The starting design is a 64-residue minibinder that lays its first helix against its target, a bacterial cyclic nucleotide-binding domain-containing protein. All structures and binding outcomes here are computed, not measured.

Target: MKQELGLLHYLDAAEVDQIGCYFARRVATEGEVLWQEGDPCDYLAFITAGRIEVKKQTEFPGRQVIVGIYGPGSIAGELCIVDGEPRAVTAVAVEPTTLITLTRTELDRLLDEHPRVGGHFLQGILGRVSLRLRKSFDRLAELF

Starting design: MDDDTYVDLIYAFIVVVDAEGGGKEDNPDGQRIFELIAEYQNSPTNREEIIEELDEVLERYLSQ

Co-folded model of the target and the binder:
Amino acid sequence: MKQELGLLHYLDAAEVDQIGCYFARRVATEGEVLWQEGDPCDYLAFITAGRIEVKKQTEFPGRQVIVGIYGPGSIAGELCIVDGEPRAVTAVAVEPTTLITLTRTELDRLLDEHPRVGGHFLQGILGRVSLRLRKSFDRLAELF
Amino acid sequence: MDDDTYVDLIYAFIVVVDAEGGGKEDNPDGQRIFELIAEYQNSPTNREEIIEELDEVLERYLSQ
């Protein structure tokens, strides 16, 4: 039975506990702003429960438009943590929301202290980004 | 680490590596991990038993 290689494939249970120290759990309340458009991107987040609306500033000051909704299984900040660009959107929890976060500082520590596991983590991230990009090409092709 | 963080961390890790619907239906231990996480999140009772089974299934999954 074939399946894609994953982070959990390379770890035993003790290693999961050890690598877990680089991550933190955060609970956001309804209405809590997680970051604003233009903020430095200093952590990535996995949404494990709840819902986040992402909004972008329009041409009219003080008016934002919802450009997406993230739920359980979504990842945010995975691109900007790598490329250093500021947050592209404002993110607001619209119900109680649980996140697993990894700061840039902790990502660097993970890569330095556990380079093999950190590398596989980044491969997993890259795989999901690649899949999203391919879906975007498919949607663009459908417009013609 | 506490149980809530452990469960959410395992969810995040399996989500990162599951390339969109790929392997979880083909791997019964992977599917069971998702089921146990859902049970943990939705049930205020039996959490100790859920964690015990999650530990066992995770160890089996990781030893493949």

On that helix, the binder's D8 forms a salt bridge with target R25 and a hydrogen bond with target T48, while L9, A12 and F13 cover hydrophobic surface. The following loop and the third helix add contacts. Below, target residues are labelled as such; all others are the binder's. Each variant is built on, and compared with, the best design so far.

## Variant 1

What does D8N+Q41S+L62F do to affinity?

Prediction: Lowers it, leaving no reliable pose. N8 lacks the charge that pairs D8 with target R25, a plausible cause, though L62F also puts a bulkier group near target L8 and V16.

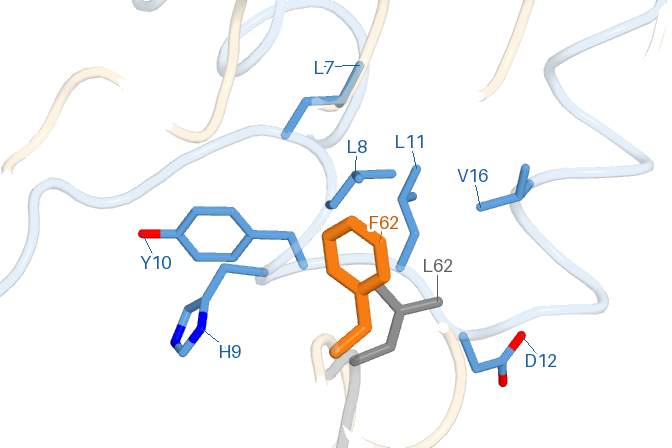
L62F overlaid on the earlier pose near target L8 and V16, with the old side chain gray, the new one orange and target residues blue. Only one of the repeated predictions is pictured each time, with dashes for its possible hydrogen bonds; the description keeps to bonds found in a majority of the models.

## Variant 2

Is M1E+F13S+L62P beneficial, detrimental or neutral?

Prediction: Strongly detrimental, with no dependable placement. F13 rests on target L7, L8, I19 and F23, which a small polar serine probably cannot cover. The other substitutions may contribute.

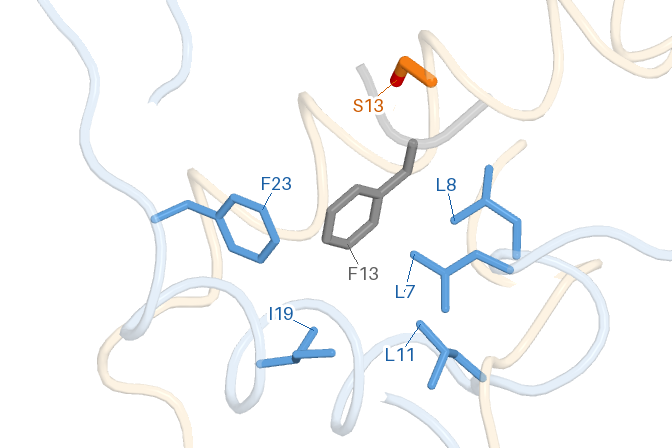
F13S overlaid on the earlier pose near target L7, I19 and F23.

## Variant 3

Which way does L9K move binding?

Prediction: Sharply downward, and the pose becomes uncertain. L9 lies against target F23 and I100, where lysine would likely bury a charge without a partner.

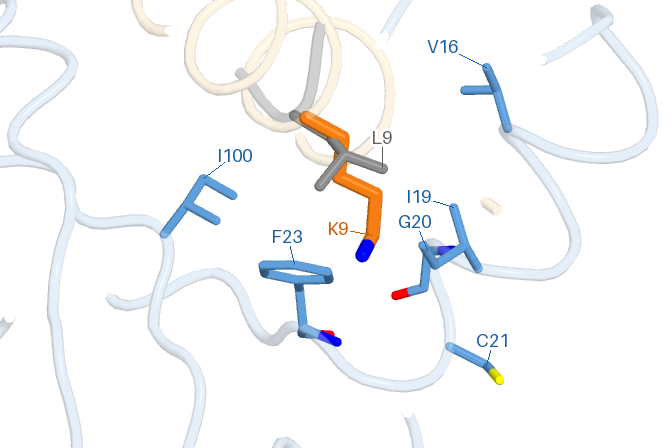
L9K overlaid on the earlier pose near target F23 and I100.

## Variant 4

How does I10L+Y11L+D18W affect affinity?

Prediction: Lowers it, with no convincing pose. I10 and D18 only graze the target, but Y11 contacts target T48 and P72 and hydrogen-bonds to the backbone of target G73. Losing its ring is a reasonable suspect.

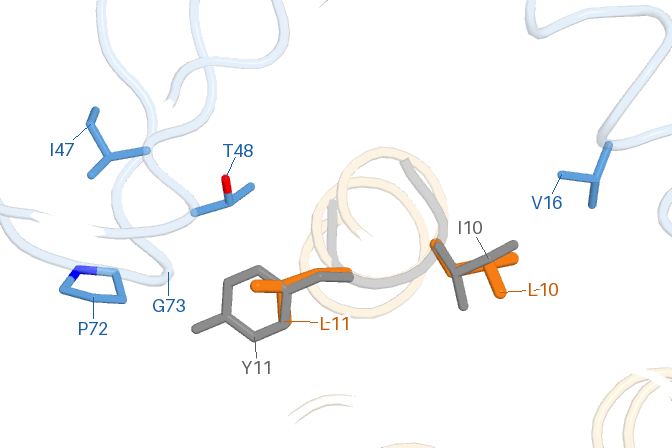
Y11L and I10L with target V16, T48, P72 and G73.

## Variant 5

Which label fits T5Q+V17T+D26L?

Prediction: Neutral. Q5 still meets target R25. T17 keeps target G6 but loses target L7, while L26 reaches target E4 and L5, so gains and losses may cancel. The starting design remains the best so far.

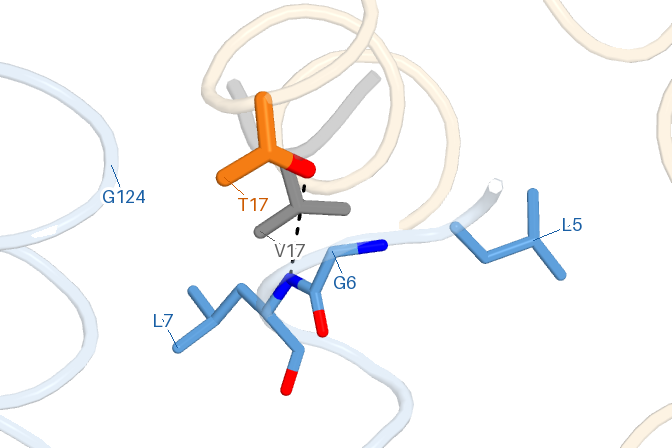
V17T beside target G6 and L7.

## Variant 6

In which direction does binding go with D4I+Y6M+F13Y?

Prediction: Steeply downward, without a trustworthy pose. Y13 adds a hydroxyl to a ring in hydrophobic surroundings, which may be costly. D4I also removes an acid beside target R25, so the cause is unresolved.

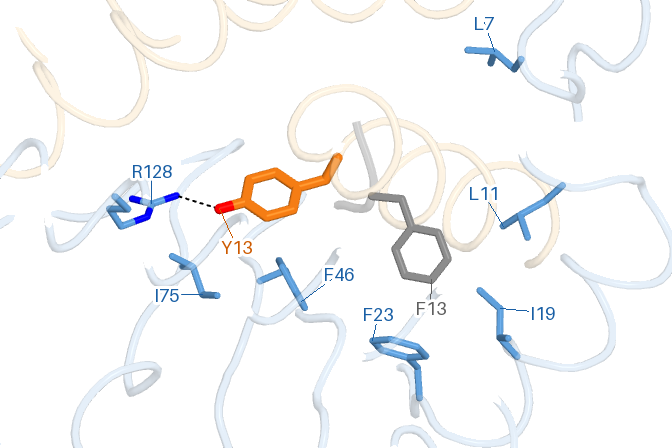
F13Y with target L7, I19 and F23.

## Variant 7

What happens to affinity with M1N+F13V+D26I?

Prediction: It falls a long way, and no clear pose emerges. M1 and D26 make little or no contact, which points toward V13. Valine is hydrophobic but short, and less suited to a helix.

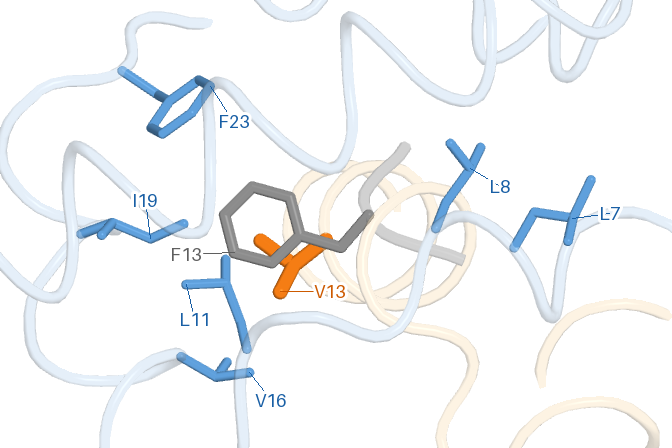
F13V with target L7, L8, I19 and F23.

## Variant 8

Does F13L+I14L+A38M count as beneficial, detrimental or neutral?

Prediction: Beneficial; this becomes the best design so far. L13 keeps only target L8 from the old ring's contacts, L14 just brushes that residue, and M38 makes no steady contact. The binder shifts, however, bringing V15 to target I75, V17 to target L8 and A19 to target R128. That reseating may explain the gain, but no single substitution can be credited.

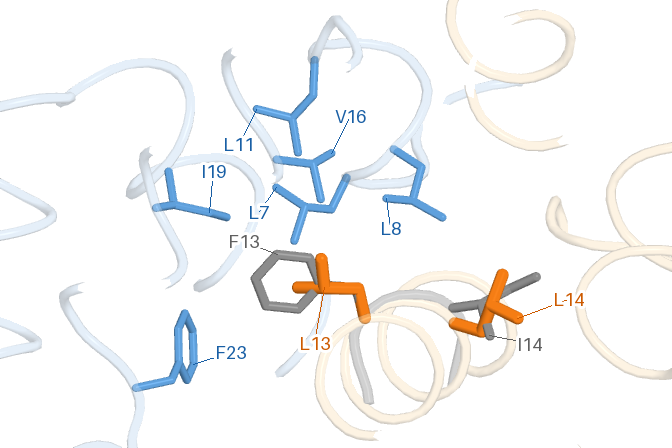
F13L and I14L with target L7, L8 and I19.

## Variant 9

Does binding move up or down with L13V+A19K+L62V?

Prediction: Far down, with no reliable placement. Both leucines touch target L8, and valines may fall short of it. K19 could also be repelled by target R128.

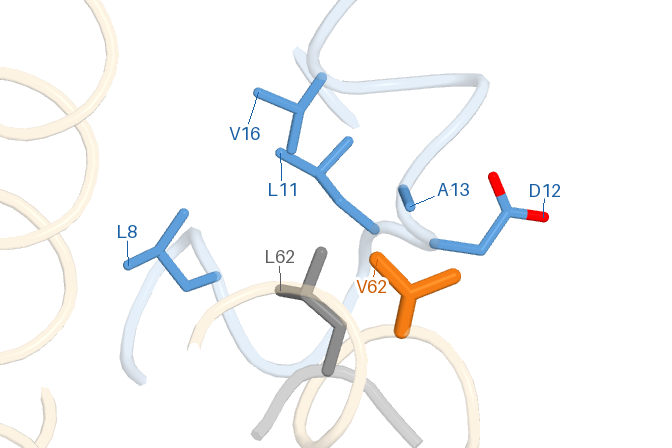
L62V overlaid on the earlier pose near target L8, L11 and D12.

## Variant 10

What does V17G do to affinity?

Prediction: Raises it, and G17 is carried forward. V17 leans on target L7 and L8, whereas glycine only skims the surface. The binder shifts, gaining hydrogen bonds between the backbones of L13 and target L7, and between the V15 backbone and target R128, while V15 leaves target I75. Removing the side chain probably lets the backbone settle closer.

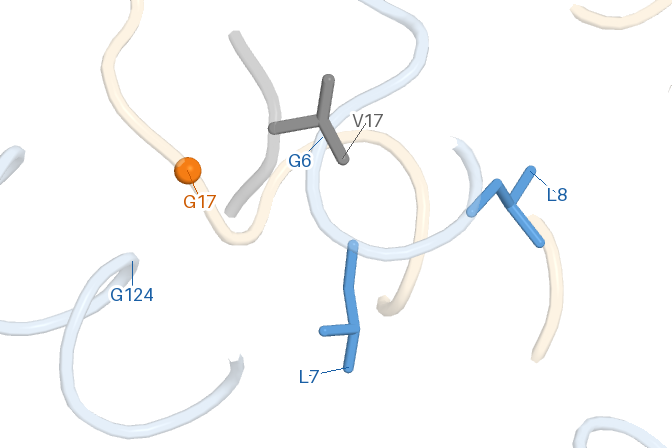
V17G with target G6, L7, L8 and G124.

## Variant 11

Which label suits L62D?

Prediction: Neutral, so L62 stays. Leucine contacts target D12 and A13. Aspartate hydrogen-bonds to the backbone of target A13 but sits near the like charge of target D12, effects that may offset each other.

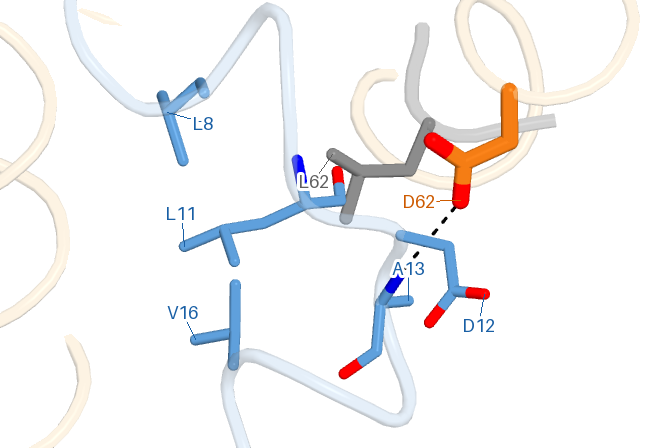
L62D beside target D12 and A13.

## Variant 12

Which way does V16T take binding?

Prediction: Downward. V16 nestles among target L7, F46, F121 and G124, with a backbone hydrogen bond to target L7. T16 loses these and merely grazes target G6. Threonine is similar in shape, so its hydroxyl is the likely problem in this hydrophobic pocket.

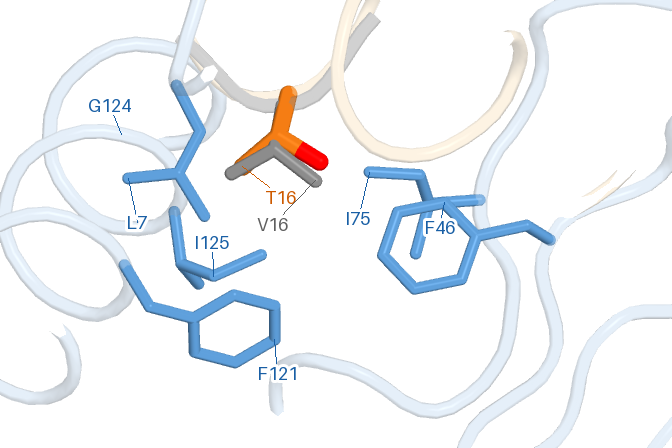
V16T with target L7, F46, F121 and G124.

## Variant 13

How does affinity respond to D4W+L14N+N27L?

Prediction: It drops heavily, leaving the pose uncertain. D4 borders target R25, N27 touches target L5, and L14 now lies against target L5 and L8. Any of the three substitutions could disrupt these contacts.

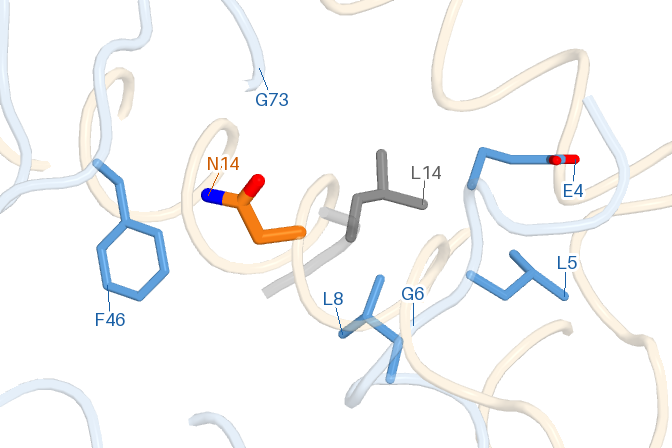
L14N overlaid on the earlier pose near target L5 and L8.

## Variant 14

Is D4L+V15I+K24R beneficial, detrimental or neutral?

Prediction: Strongly detrimental, although I15 adds contacts with target F46, G73 and I75 and L4 still meets target R25. The backbone bond between L13 and target L7 disappears, as does the N27 contact with target L5. Isoleucine may wedge the helix away, or losing the acid near target R25 may matter.

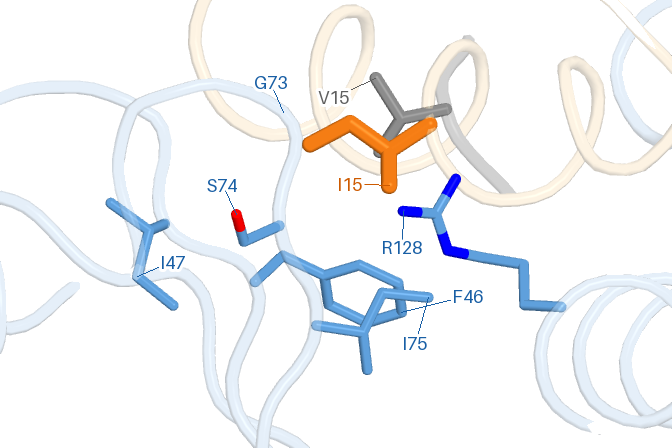
V15I with target F46, G73, I75 and R128.

## Variant 15

In which direction does L14N alone move binding?

Prediction: Sharply downward, with no dependable pose. A polar amide presumably cannot replace leucine against target L5 and L8. This substitution could by itself account for the result of variant 13.

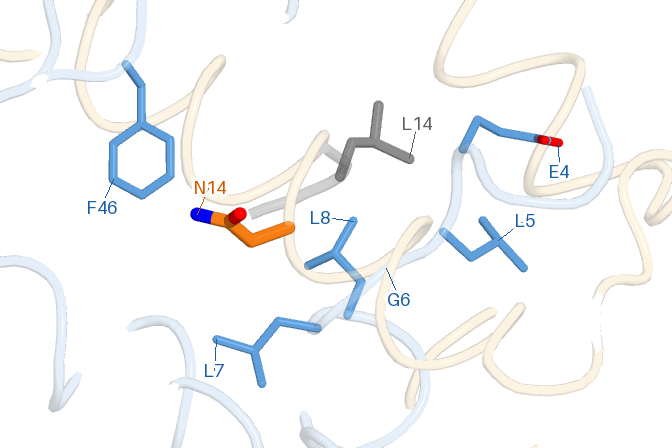
L14N overlaid on the earlier pose near target L5, G6 and L8.

## Variant 16

What does Y11F+V15T+L62P do to affinity?

Prediction: Leaves it about the same, and the variant is not kept. F11 retains the ring's contacts without the hydrogen bond to target G73, T15 keeps its backbone bond to target R128, and P62 loses steady contact. The Y11 hydroxyl and L62 side chain both appear dispensable here.

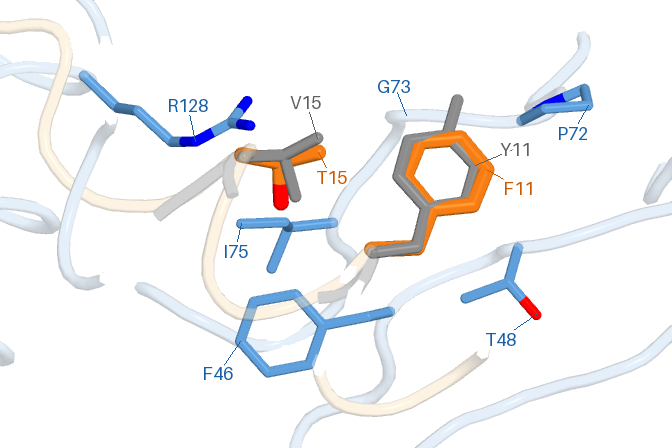
Y11F and V15T with target T48, P72, G73 and R128.

## Variant 17

Which label fits L9F+V15N+D55R?

Prediction: Beneficial, and all three substitutions are kept. L9 contacts target F23 and I100; the larger F9 spans target I19, G20 and F23, perhaps filling that hydrophobic patch better. N15 touches target G73 and keeps the backbone bond to target R128, though Y11 loses its bond to target G73. R55 makes no steady contact. The credit cannot be divided among them.

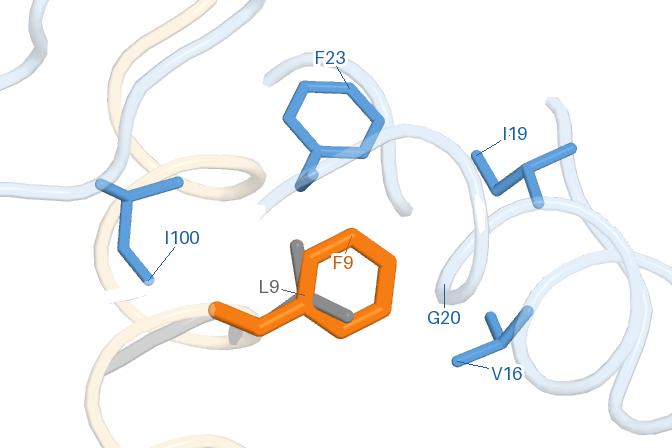
L9F with target I19, G20, F23 and I100.

## What this target wants

The best design overall carries L9F+F13L+I14L+V15N+V17G+A38M+D55R. It is predicted to bind far better than the start, with a confidently modelled interface.

Final design: MDDDTYVDFIYALLNVGDAEGGGKEDNPDGQRIFELIMEYQNSPTNREEIIEELREVLERYLSQ

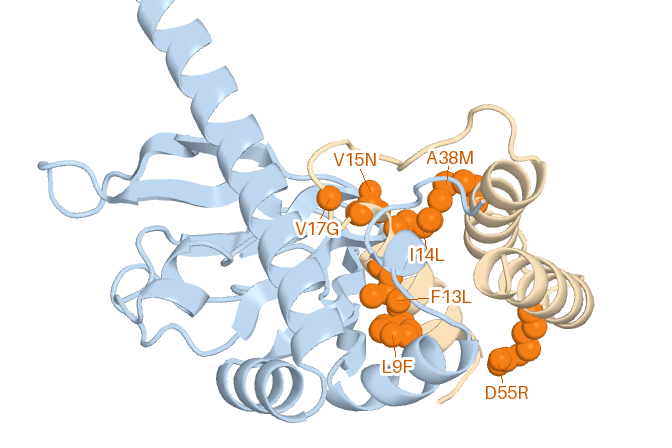
The final complex, with the target pale blue, the binder pale orange and side chains that differ from the start as orange spheres.

The predictions favor a hydrophobic face on the first helix and its loop: phenylalanine or leucine at 9 against target F23, leucines at 13 and 14 against target L5, L7 and L8, and valine at 16 in the pocket by target F46 and F121. Glycine is preferred at 17, apparently making room for backbone hydrogen bonds. With less direct support, they favor an acid at 8 for target R25 and an aromatic ring at 11. Position 15, which bonds through its backbone, accepts asparagine or threonine, and position 62 is fairly tolerant.

The clearest things to avoid are lysine at 9, asparagine at 14 and threonine at 16, each predicted to weaken binding on its own. Serine, valine or tyrosine at 13, isoleucine at 15 and hydrophobic replacements for D4 are also suspect, though they appear only alongside other substitutions.